Mutations in a minibinder against an ECF sigma factor

The target is the RNA polymerase sigma-24 subunit, ECF subfamily, from Verrucomicrobiota.

Target sequence: MDPQLPSEPWRTWLEAGARRFLLFARDQTRSEADARDVLQEALFESWRRHGHAPPPEALVFATIRRRAIDLARREQRRERRELAAPEWFGTQSEEPGLDAELEHAVKALPPHLREVVVLKIWSALTFQQIADTLGMPLNTAASRYRYALEHLRESLKELRP

Starting binder sequence: SEAEILERKIAEAEERIANSRSEEDDRDAFKDWLGFVVRLGIVRAEANGEPTFSEDGMQVFYG

Predicted complex (target, then binder):
């Protein structure tokens, strides 16, 4: 395969979405190094598969999810030495202004509820995009989100007098 | 500035992609390019004060 430069629209698209992709990768993995690896591989796969045009974002998020699951399975079976990461992760972008109690409650959600919350709140996806990412009907994605919010509200009531 | 450094690193990675003579070198250069572009996007979002969460999704917690 001859090398090709990524197109300017592809680069612009990636810059605009980078933080949202990274935040989901962090949610799906257990370390910053794993998040970087999963994101980098998902983007490389997307570029290789789709040539010069960026894919729909839902496809990228789905690829991140799949690779994170595969990585978790491998790490359960063996001790891992971390791959050398490129210098693109210097300082973490923490969610400034996010209530620490809310963040803790979100992290405690069952995984199938948590991923819908993260995709909606931090990845800023529409319910149609969430449905596409997770391979489910639109109404199911919306209902799961509503159920997850009820779970969070109950958790937060216990933390406030 | 970090943005200026990243722009130079992106340009260097683009030169490596353009001049690559093997698939392994091309893959490594592209992965470096990806990392620098992702970091640049994060740095610029932070500099612009962009929120890390959707206001639409958060309405339930503040209402």
């Amino acid at each position: 395969m001859d090398p090709q430069l990524p197109s300017e629209p592809w680069r612009t698209w990636l810059e605009a979405g980078a933080r949202r992709f990274l935040l989901f990768a962090r949610d799906q993995t257990r370390s910053e190094a794993d998040a970087r690896d999963v994101l980098q591989e998902a983007l490389f796969e997307s570029w290789r598969r789709h040539g010069h045009a960026p894919p729909p974002e839902a496809l990228v998020f789905a690829t991140i999810r799949r690779r994170a699951i595969d990585l978790a399975r491998r790490e359960q079976r063996r001790e891992r030495r971390e791959l050398a990461a490129p210098e693109w992760f210097g300082t973490q972008s923490e969610e400034p202004g996010l209530d620490a109690e809310l963040e803790h409650a979100v992290k405690a959600l069952p995984p199938h509820l948590r991923e819908v919350v993260v995709l909606k709140i931090w990845s800023a996806l529409t319910f149609q995009q969430i449905a596409d990412t997770l391979g489910m009907p639109l109404n199911t994605a919306a209902s799961r989100y509503r159920y997850a919010l009820e779970h969070l509200r109950e958790s937060l009531k216990e933390l406030r007098p | 500035s970090e943005a200026e450094i990243l722009e130079r690193k992106i340009a260097e990675a683009e030169e490596r992609i353009a001049n690559s003579r093997s698939e392994e070198d091309d893959r490594d250069a592209f992965k470096d390019w990806l990392g620098f572009v992702v970091r640049l996007g994060i740095v610029r979002a932070e500099a612009n004060g962009e929120p890390t969460f959707s206001e639409d999704g958060m309405q339930v917690f503040y209402g």

All structures and binding effects here are computed estimates, untested by experiment.

Problem: Glu7, in the binder's first helix, forms a salt bridge with target Arg11. What does mutating Glu7 to Gln do?

Solution: It is predicted to be neutral, so the parent sequence, the best design so far, stays. Gln7 has no steady partner, suggesting that this bridge is dispensable.

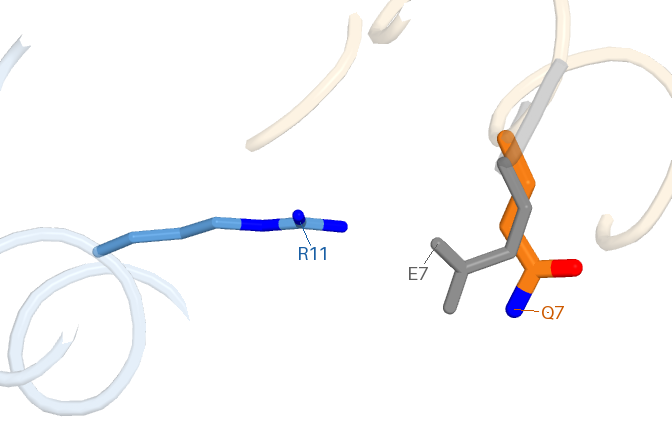
Glu7 to Gln beside Arg11, with the old side chain gray, the new one orange and target residues blue. The close-ups each come from a single predicted structure, whose polar contacts are dashed; the discussion ignores those that don't recur across predictions.

Problem: Glu14 in helix 1 touches target Leu5 and pairs with Arg11. Ser54 in helix 3 meets target Ala124 and hydrogen-bonds to Ile121, backbone to backbone. How do Glu14 to Asp and Ser54 to Asn fare?

Solution: They give a predicted loss and are dropped. The variant cannot be placed reliably on the target, leaving the cause unclear.

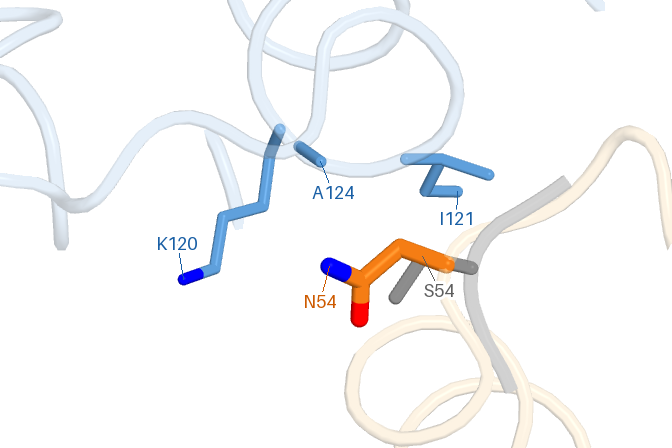
Ser54 to Asn near target Lys120, Ile121 and Ala124.

Problem: In the binder's loop, the Pro51 backbone hydrogen-bonds to target Arg19, while Thr52 only grazes the target. What follows from Pro51 to Tyr with Thr52 to Lys?

Solution: Predicted binding is about the same, and the parent sequence stays. Tyr51 rests on target Arg19 and Phe89, perhaps offsetting the lost hydrogen bond, while Lys52 makes no lasting contact.

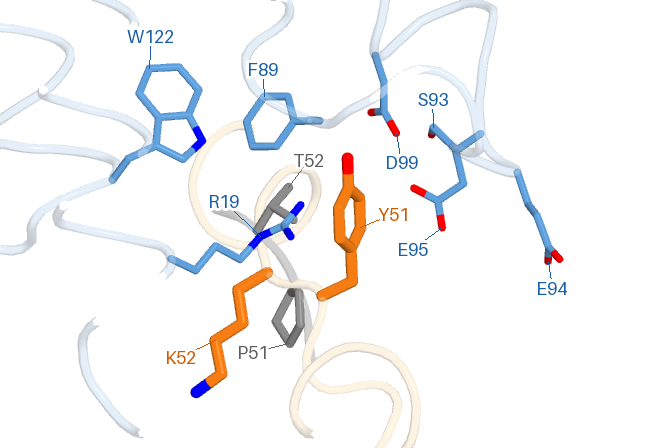
Pro51 to Tyr and Thr52 to Lys near target Arg19, Phe89 and Trp122.

Problem: Asp56 in helix 3 forms a salt bridge with target Lys120. What about Asp56 to Phe?

Solution: The mutation is predicted to be neutral and is not kept. The ring reaches hydrophobic target residues, including Leu102, Ile121 and Trp122, but the binder shifts and loses backbone hydrogen bonds, which may cancel the benefit.

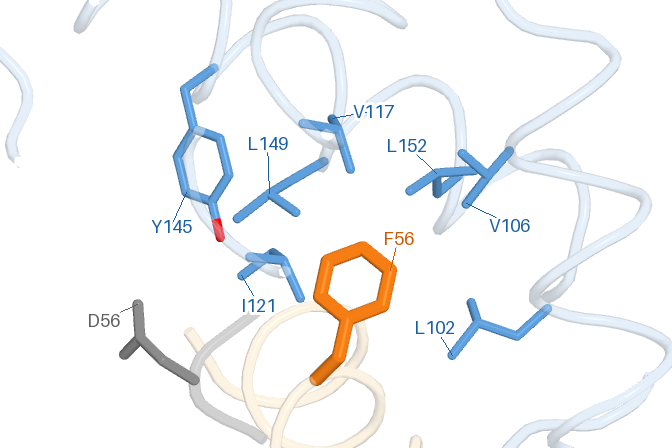
Asp56 to Phe, superposed, among target Leu102, Ile121 and Leu149.

Problem: Glu46 in helix 2 brushes target Arg19 and Gln92. Does reversing its charge, Glu46 to Arg, matter?

Solution: It is predicted to be harmless, without displacing the parent sequence. Arg46 finds no steady partner, so charge here probably matters little.

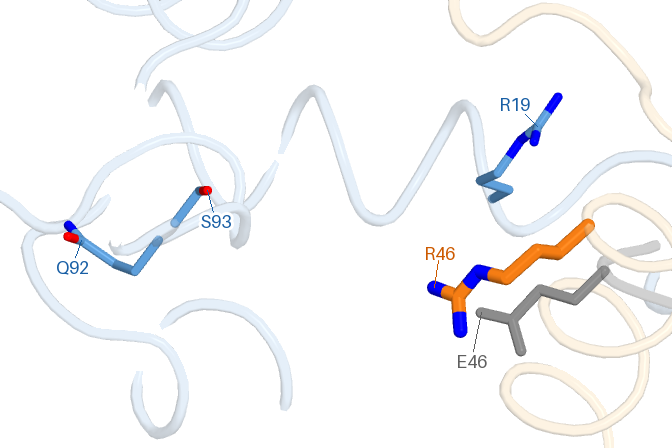
Glu46 to Arg near target Arg19, Gln92 and Ser93.

Problem: Binder Glu7 pairs with target Arg11, and Val37 in helix 2 lies against target Arg11, Leu14 and Glu15. What do Glu7 to Tyr and Val37 to Leu do?

Solution: The modelled interaction gets weaker, and neither is kept. No dependable pose emerges. Leucine might crowd the target helix, but tyrosine could also be responsible.

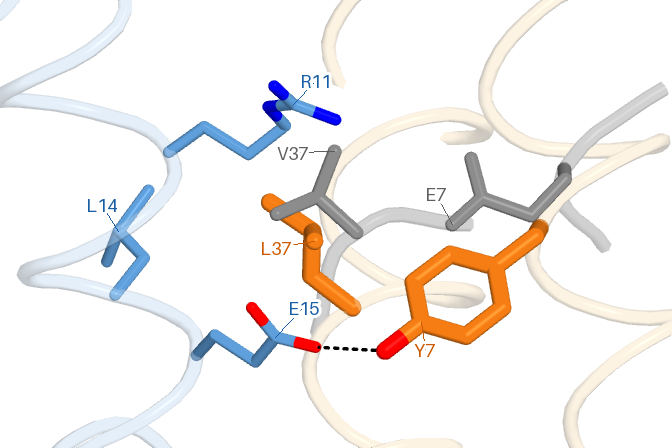
Glu7 to Tyr and Val37 to Leu beside target Arg11, Leu14 and Glu15.

Problem: In helix 2, Leu40 skims target Arg11 and Glu15, while Arg44 pairs with that glutamate near the like-charged Arg11. How does Leu40 to Asp with Arg44 to Tyr compare?

Solution: The pair is expected to reduce affinity and is discarded. Its placement is uncertain, though removing the charge that paired with target Glu15 is a plausible cost.

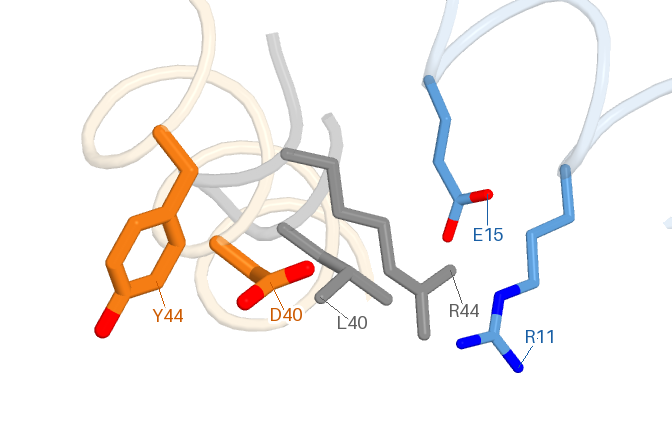
Leu40 to Asp and Arg44 to Tyr beside target Arg11 and Glu15.

Problem: In helix 3, Phe61 contacts target Leu102, Leu149, Leu152 and Leu156, while Tyr62 has no steady partner. What comes of Phe61 to Leu and Tyr62 to Phe?

Solution: A large predicted gain makes this variant the parent sequence. The binder shifts, and Leu61 meets target Leu152 and Arg153, with a backbone hydrogen bond to the latter. Phe62 lies against target Arg153, Leu156, Arg160 and Pro161. A smaller residue followed by a less polar ring may seat this end better, though neither mutation can be credited alone.

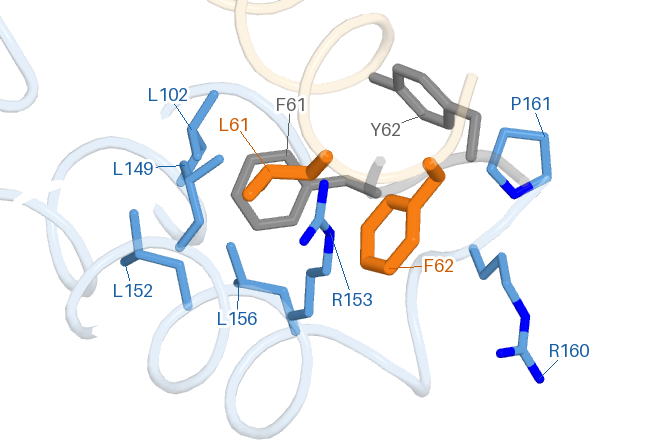
Phe61 to Leu and Tyr62 to Phe near target Leu152, Arg153, Leu156 and Pro161.

Problem: Phe30 in helix 2 sits among target Trp10, Leu43, Phe44 and Trp47, and binder Leu61 touches target Leu152 and Arg153. What is expected of Phe30 to Ile with Leu61 to Gln?

Solution: The combination is predicted to be deleterious and is dropped. In a shifted pose, Ile30 retains only target Phe44 and Trp47, and Gln61 scarcely reaches Arg153. Poorer hydrophobic packing at either site could explain it.

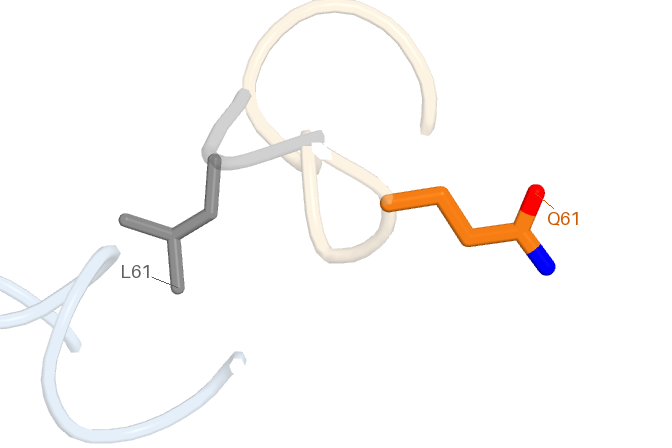
Leu61 to Gln, superposed, with no target residue close enough to draw.

Problem: Gly41 in helix 2 grazes target Glu15. Val60 in helix 3 touches target Ile121, and its backbone hydrogen-bonds to Arg153. What happens with Gly41 to Lys and Val60 to Asp?

Solution: The modelled interaction gets much weaker, so the parent sequence stands. No reliable pose is found. Added bulk at position 41 or a charge beside target Ile121 might be to blame.

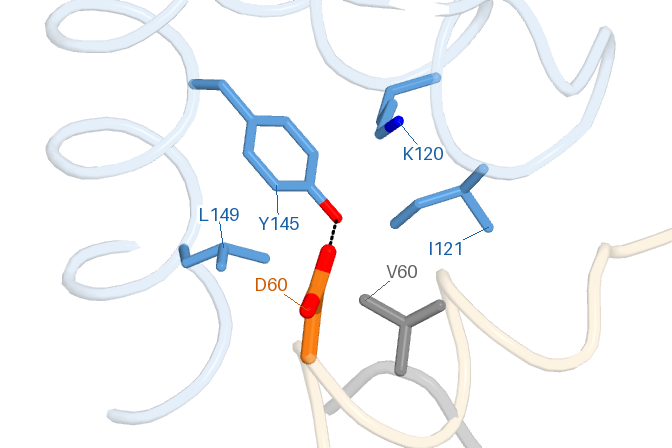
Val60 to Asp near target Lys120, Ile121, Tyr145 and Leu149.

Problem: Trp33 in helix 2 contacts target Pro6, Trp10, Arg11 and Leu14, and binder Val60 rests on target Ile121. How do Trp33 to Gln and Val60 to Met fare?

Solution: They bring a large predicted loss and are rejected. Gln33 holds no steady contact, whereas Met60 reaches target Phe127 and Tyr145. Losing the broad tryptophan ring seems the likelier cause, although it is not tested alone.

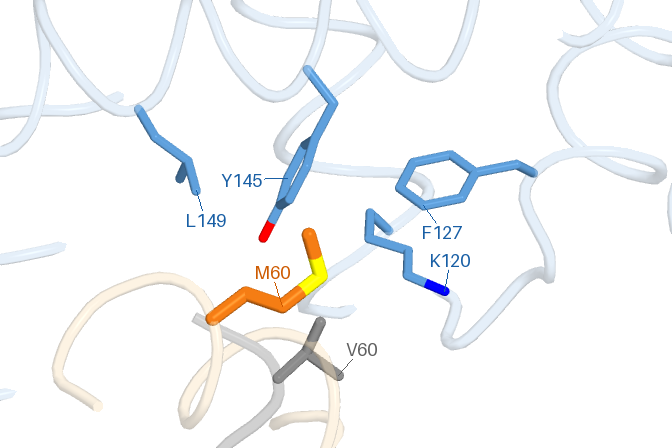
Val60 to Met, superposed, near target Phe127 and Tyr145.

Problem: Asp26 in helix 2 touches target Phe44 and forms a salt bridge with Arg48. What does Asp26 to Gln do?

Solution: Predicted affinity hardly moves, and the parent sequence stays. Gln26 leans on target Trp47 and hydrogen-bonds to Arg48, apparently an even trade.

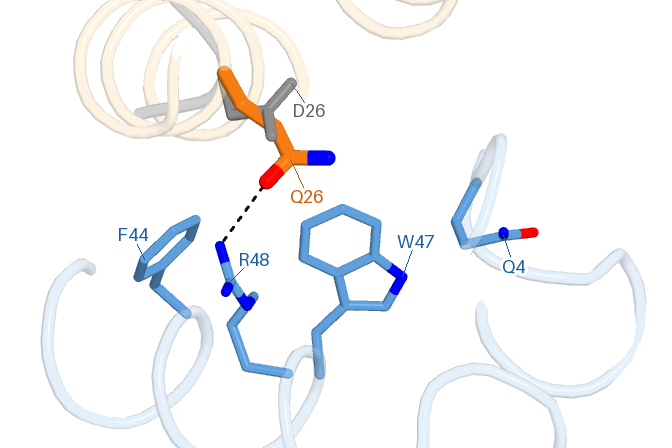
Asp26 to Gln beside target Phe44, Trp47 and Arg48.

Problem: Binder Val37 contacts target Arg11, Leu14 and Glu15, and binder Leu61 contacts target Leu152 and Arg153. What follows from Val37 to Ser with Leu61 to Gln?

Solution: The pair is predicted to be very harmful and is not kept. The binding geometry is unresolved, but polar side chains probably suit one or both packing sites poorly.

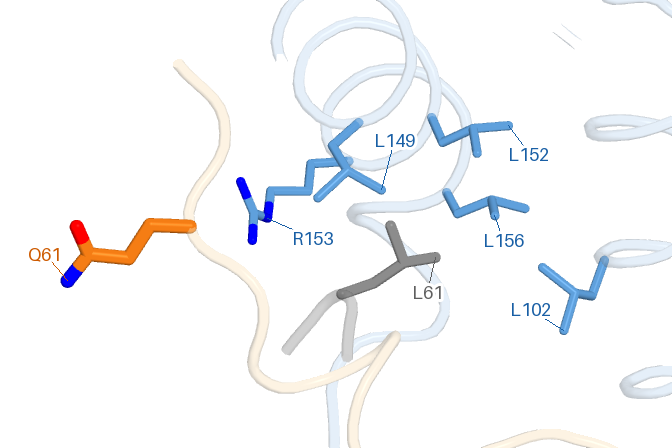
Leu61 to Gln, overlaid on the parent pose, near target Leu152, Arg153 and Leu156.

Problem: The binder's loop residue Thr52 now has no steady target contact. What about Thr52 to Val?

Solution: It is expected to reduce affinity sharply, so threonine stays. Val52 gains target Phe89, but binder Phe53 leaves target Arg19 and Arg20, and binder Glu50 loses its bridge to Arg19. Since lysine was tolerated in an earlier pair, the cause may be valine rearranging the loop more than a strict need for threonine.

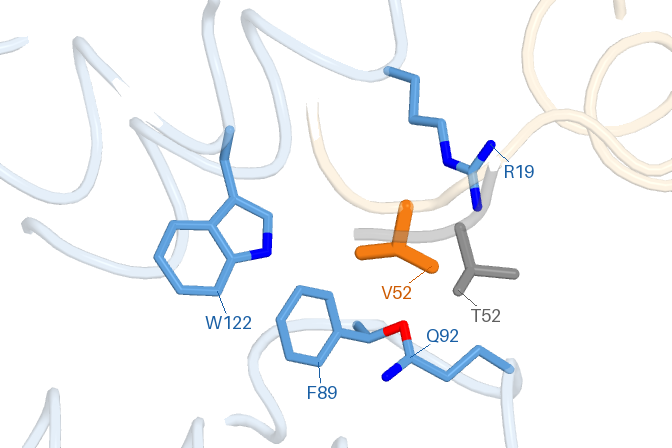
Thr52 to Val near target Arg19, Phe89, Gln92 and Trp122.

Problem: Binder Trp33 covers the patch around target Trp10, while Phe53 in helix 3 meets target Arg19, Arg20, Leu23 and Trp122. What do Trp33 to Val and Phe53 to Val do?

Solution: The predicted loss is large, and both are discarded. The binder shifts, with Val33 touching only target Leu5 and Val53 only Trp122. Valine is probably too small to replace one or both rings.

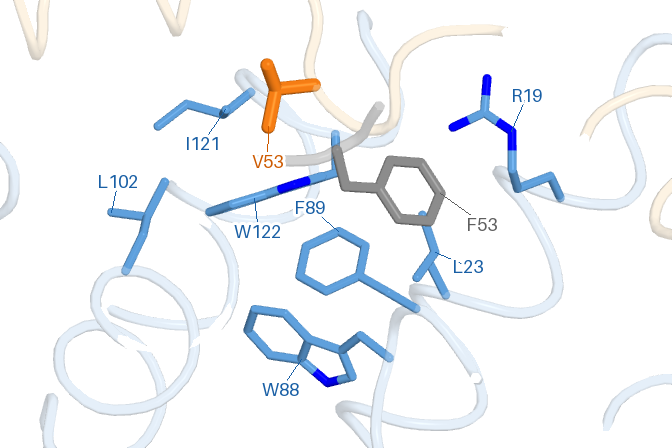
Phe53 to Val among target Arg19, Leu23, Phe89 and Trp122.

Problem: Binder Asp26 contacts target Phe44 and Arg48, while binder Asp56 now just brushes target Ile121 and Trp122. How does Asp26 to Gln with Asp56 to Ile compare?

Solution: This variant is expected to enhance affinity and becomes the parent sequence. Gln26 meets target Pro3, Trp47 and Arg48, and Ile56 settles against Trp122. Gln26 alone was neutral, which points to the nonpolar Ile56, by itself or in combination. Phenylalanine at 56 gave no gain earlier, so shape or the surrounding pose probably matters too.

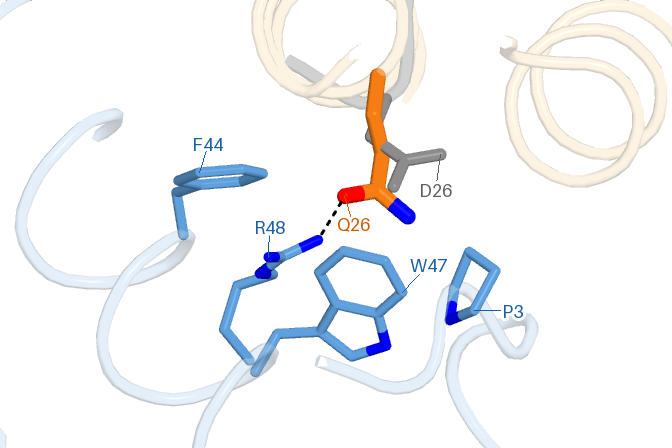
Asp26 to Gln beside target Pro3, Phe44, Trp47 and Arg48.

Problem: Leu34 in helix 2 lies against target Leu14, Leu39, Gln40 and Leu43. What is the effect of Leu34 to Ala?

Solution: It is predicted to be beneficial and is kept. Ala34 hardly reaches the target, so its own contacts do not explain the gain. Less bulk may let the helix settle, as binder Gln26, Phe30 and Lys31 gain packing against target Phe44, Pro6 and Glu41, respectively.

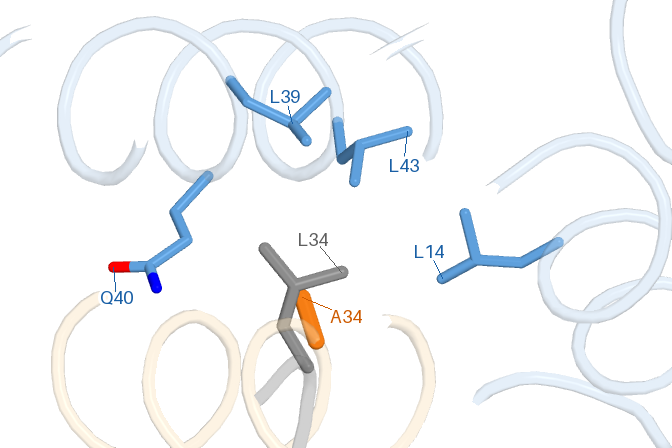
Leu34 to Ala near target Leu14, Leu39, Gln40 and Leu43.

This last variant is the best overall, with a large predicted gain over the start and a confidently modelled interface. It carries Asp26 to Gln, Leu34 to Ala, Asp56 to Ile, Phe61 to Leu and Tyr62 to Phe.

Final binder sequence: SEAEILERKIAEAEERIANSRSEEDQRDAFKDWAGFVVRLGIVRAEANGEPTFSEIGMQVLFG

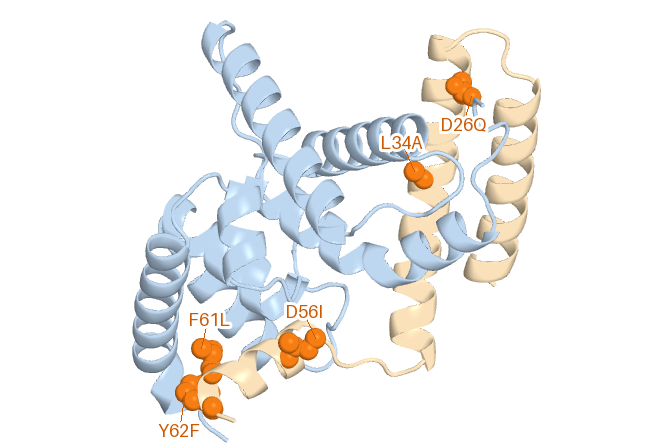
The final complex, with the target pale blue, the binder pale orange and side chains that differ from the start as orange spheres.

The predictions favor a binder whose helix 2 sets aromatic Phe30 and Trp33 against the surface around target Trp10, with a small residue at 34 and valine at 37. Around them, binder Gln26, Lys31, Arg44 and Glu50 offer polar or charged partners to target Arg48, Glu41, Glu15 and Arg19, respectively. In helix 3, they favor aromatic Phe53 and aliphatic Ile56 on target Trp122, Val60 on target Ile121, and Leu61 and Phe62 along the target stretch from Leu152 to Pro161.

They disfavor valine at binder position 52 and, judging from paired mutations, shrinking the rings at 30, 33 and 53 or placing polar residues at 37, 60 and 61. Extra hydrophobic contact does not reliably improve predicted binding when it displaces neighboring interactions.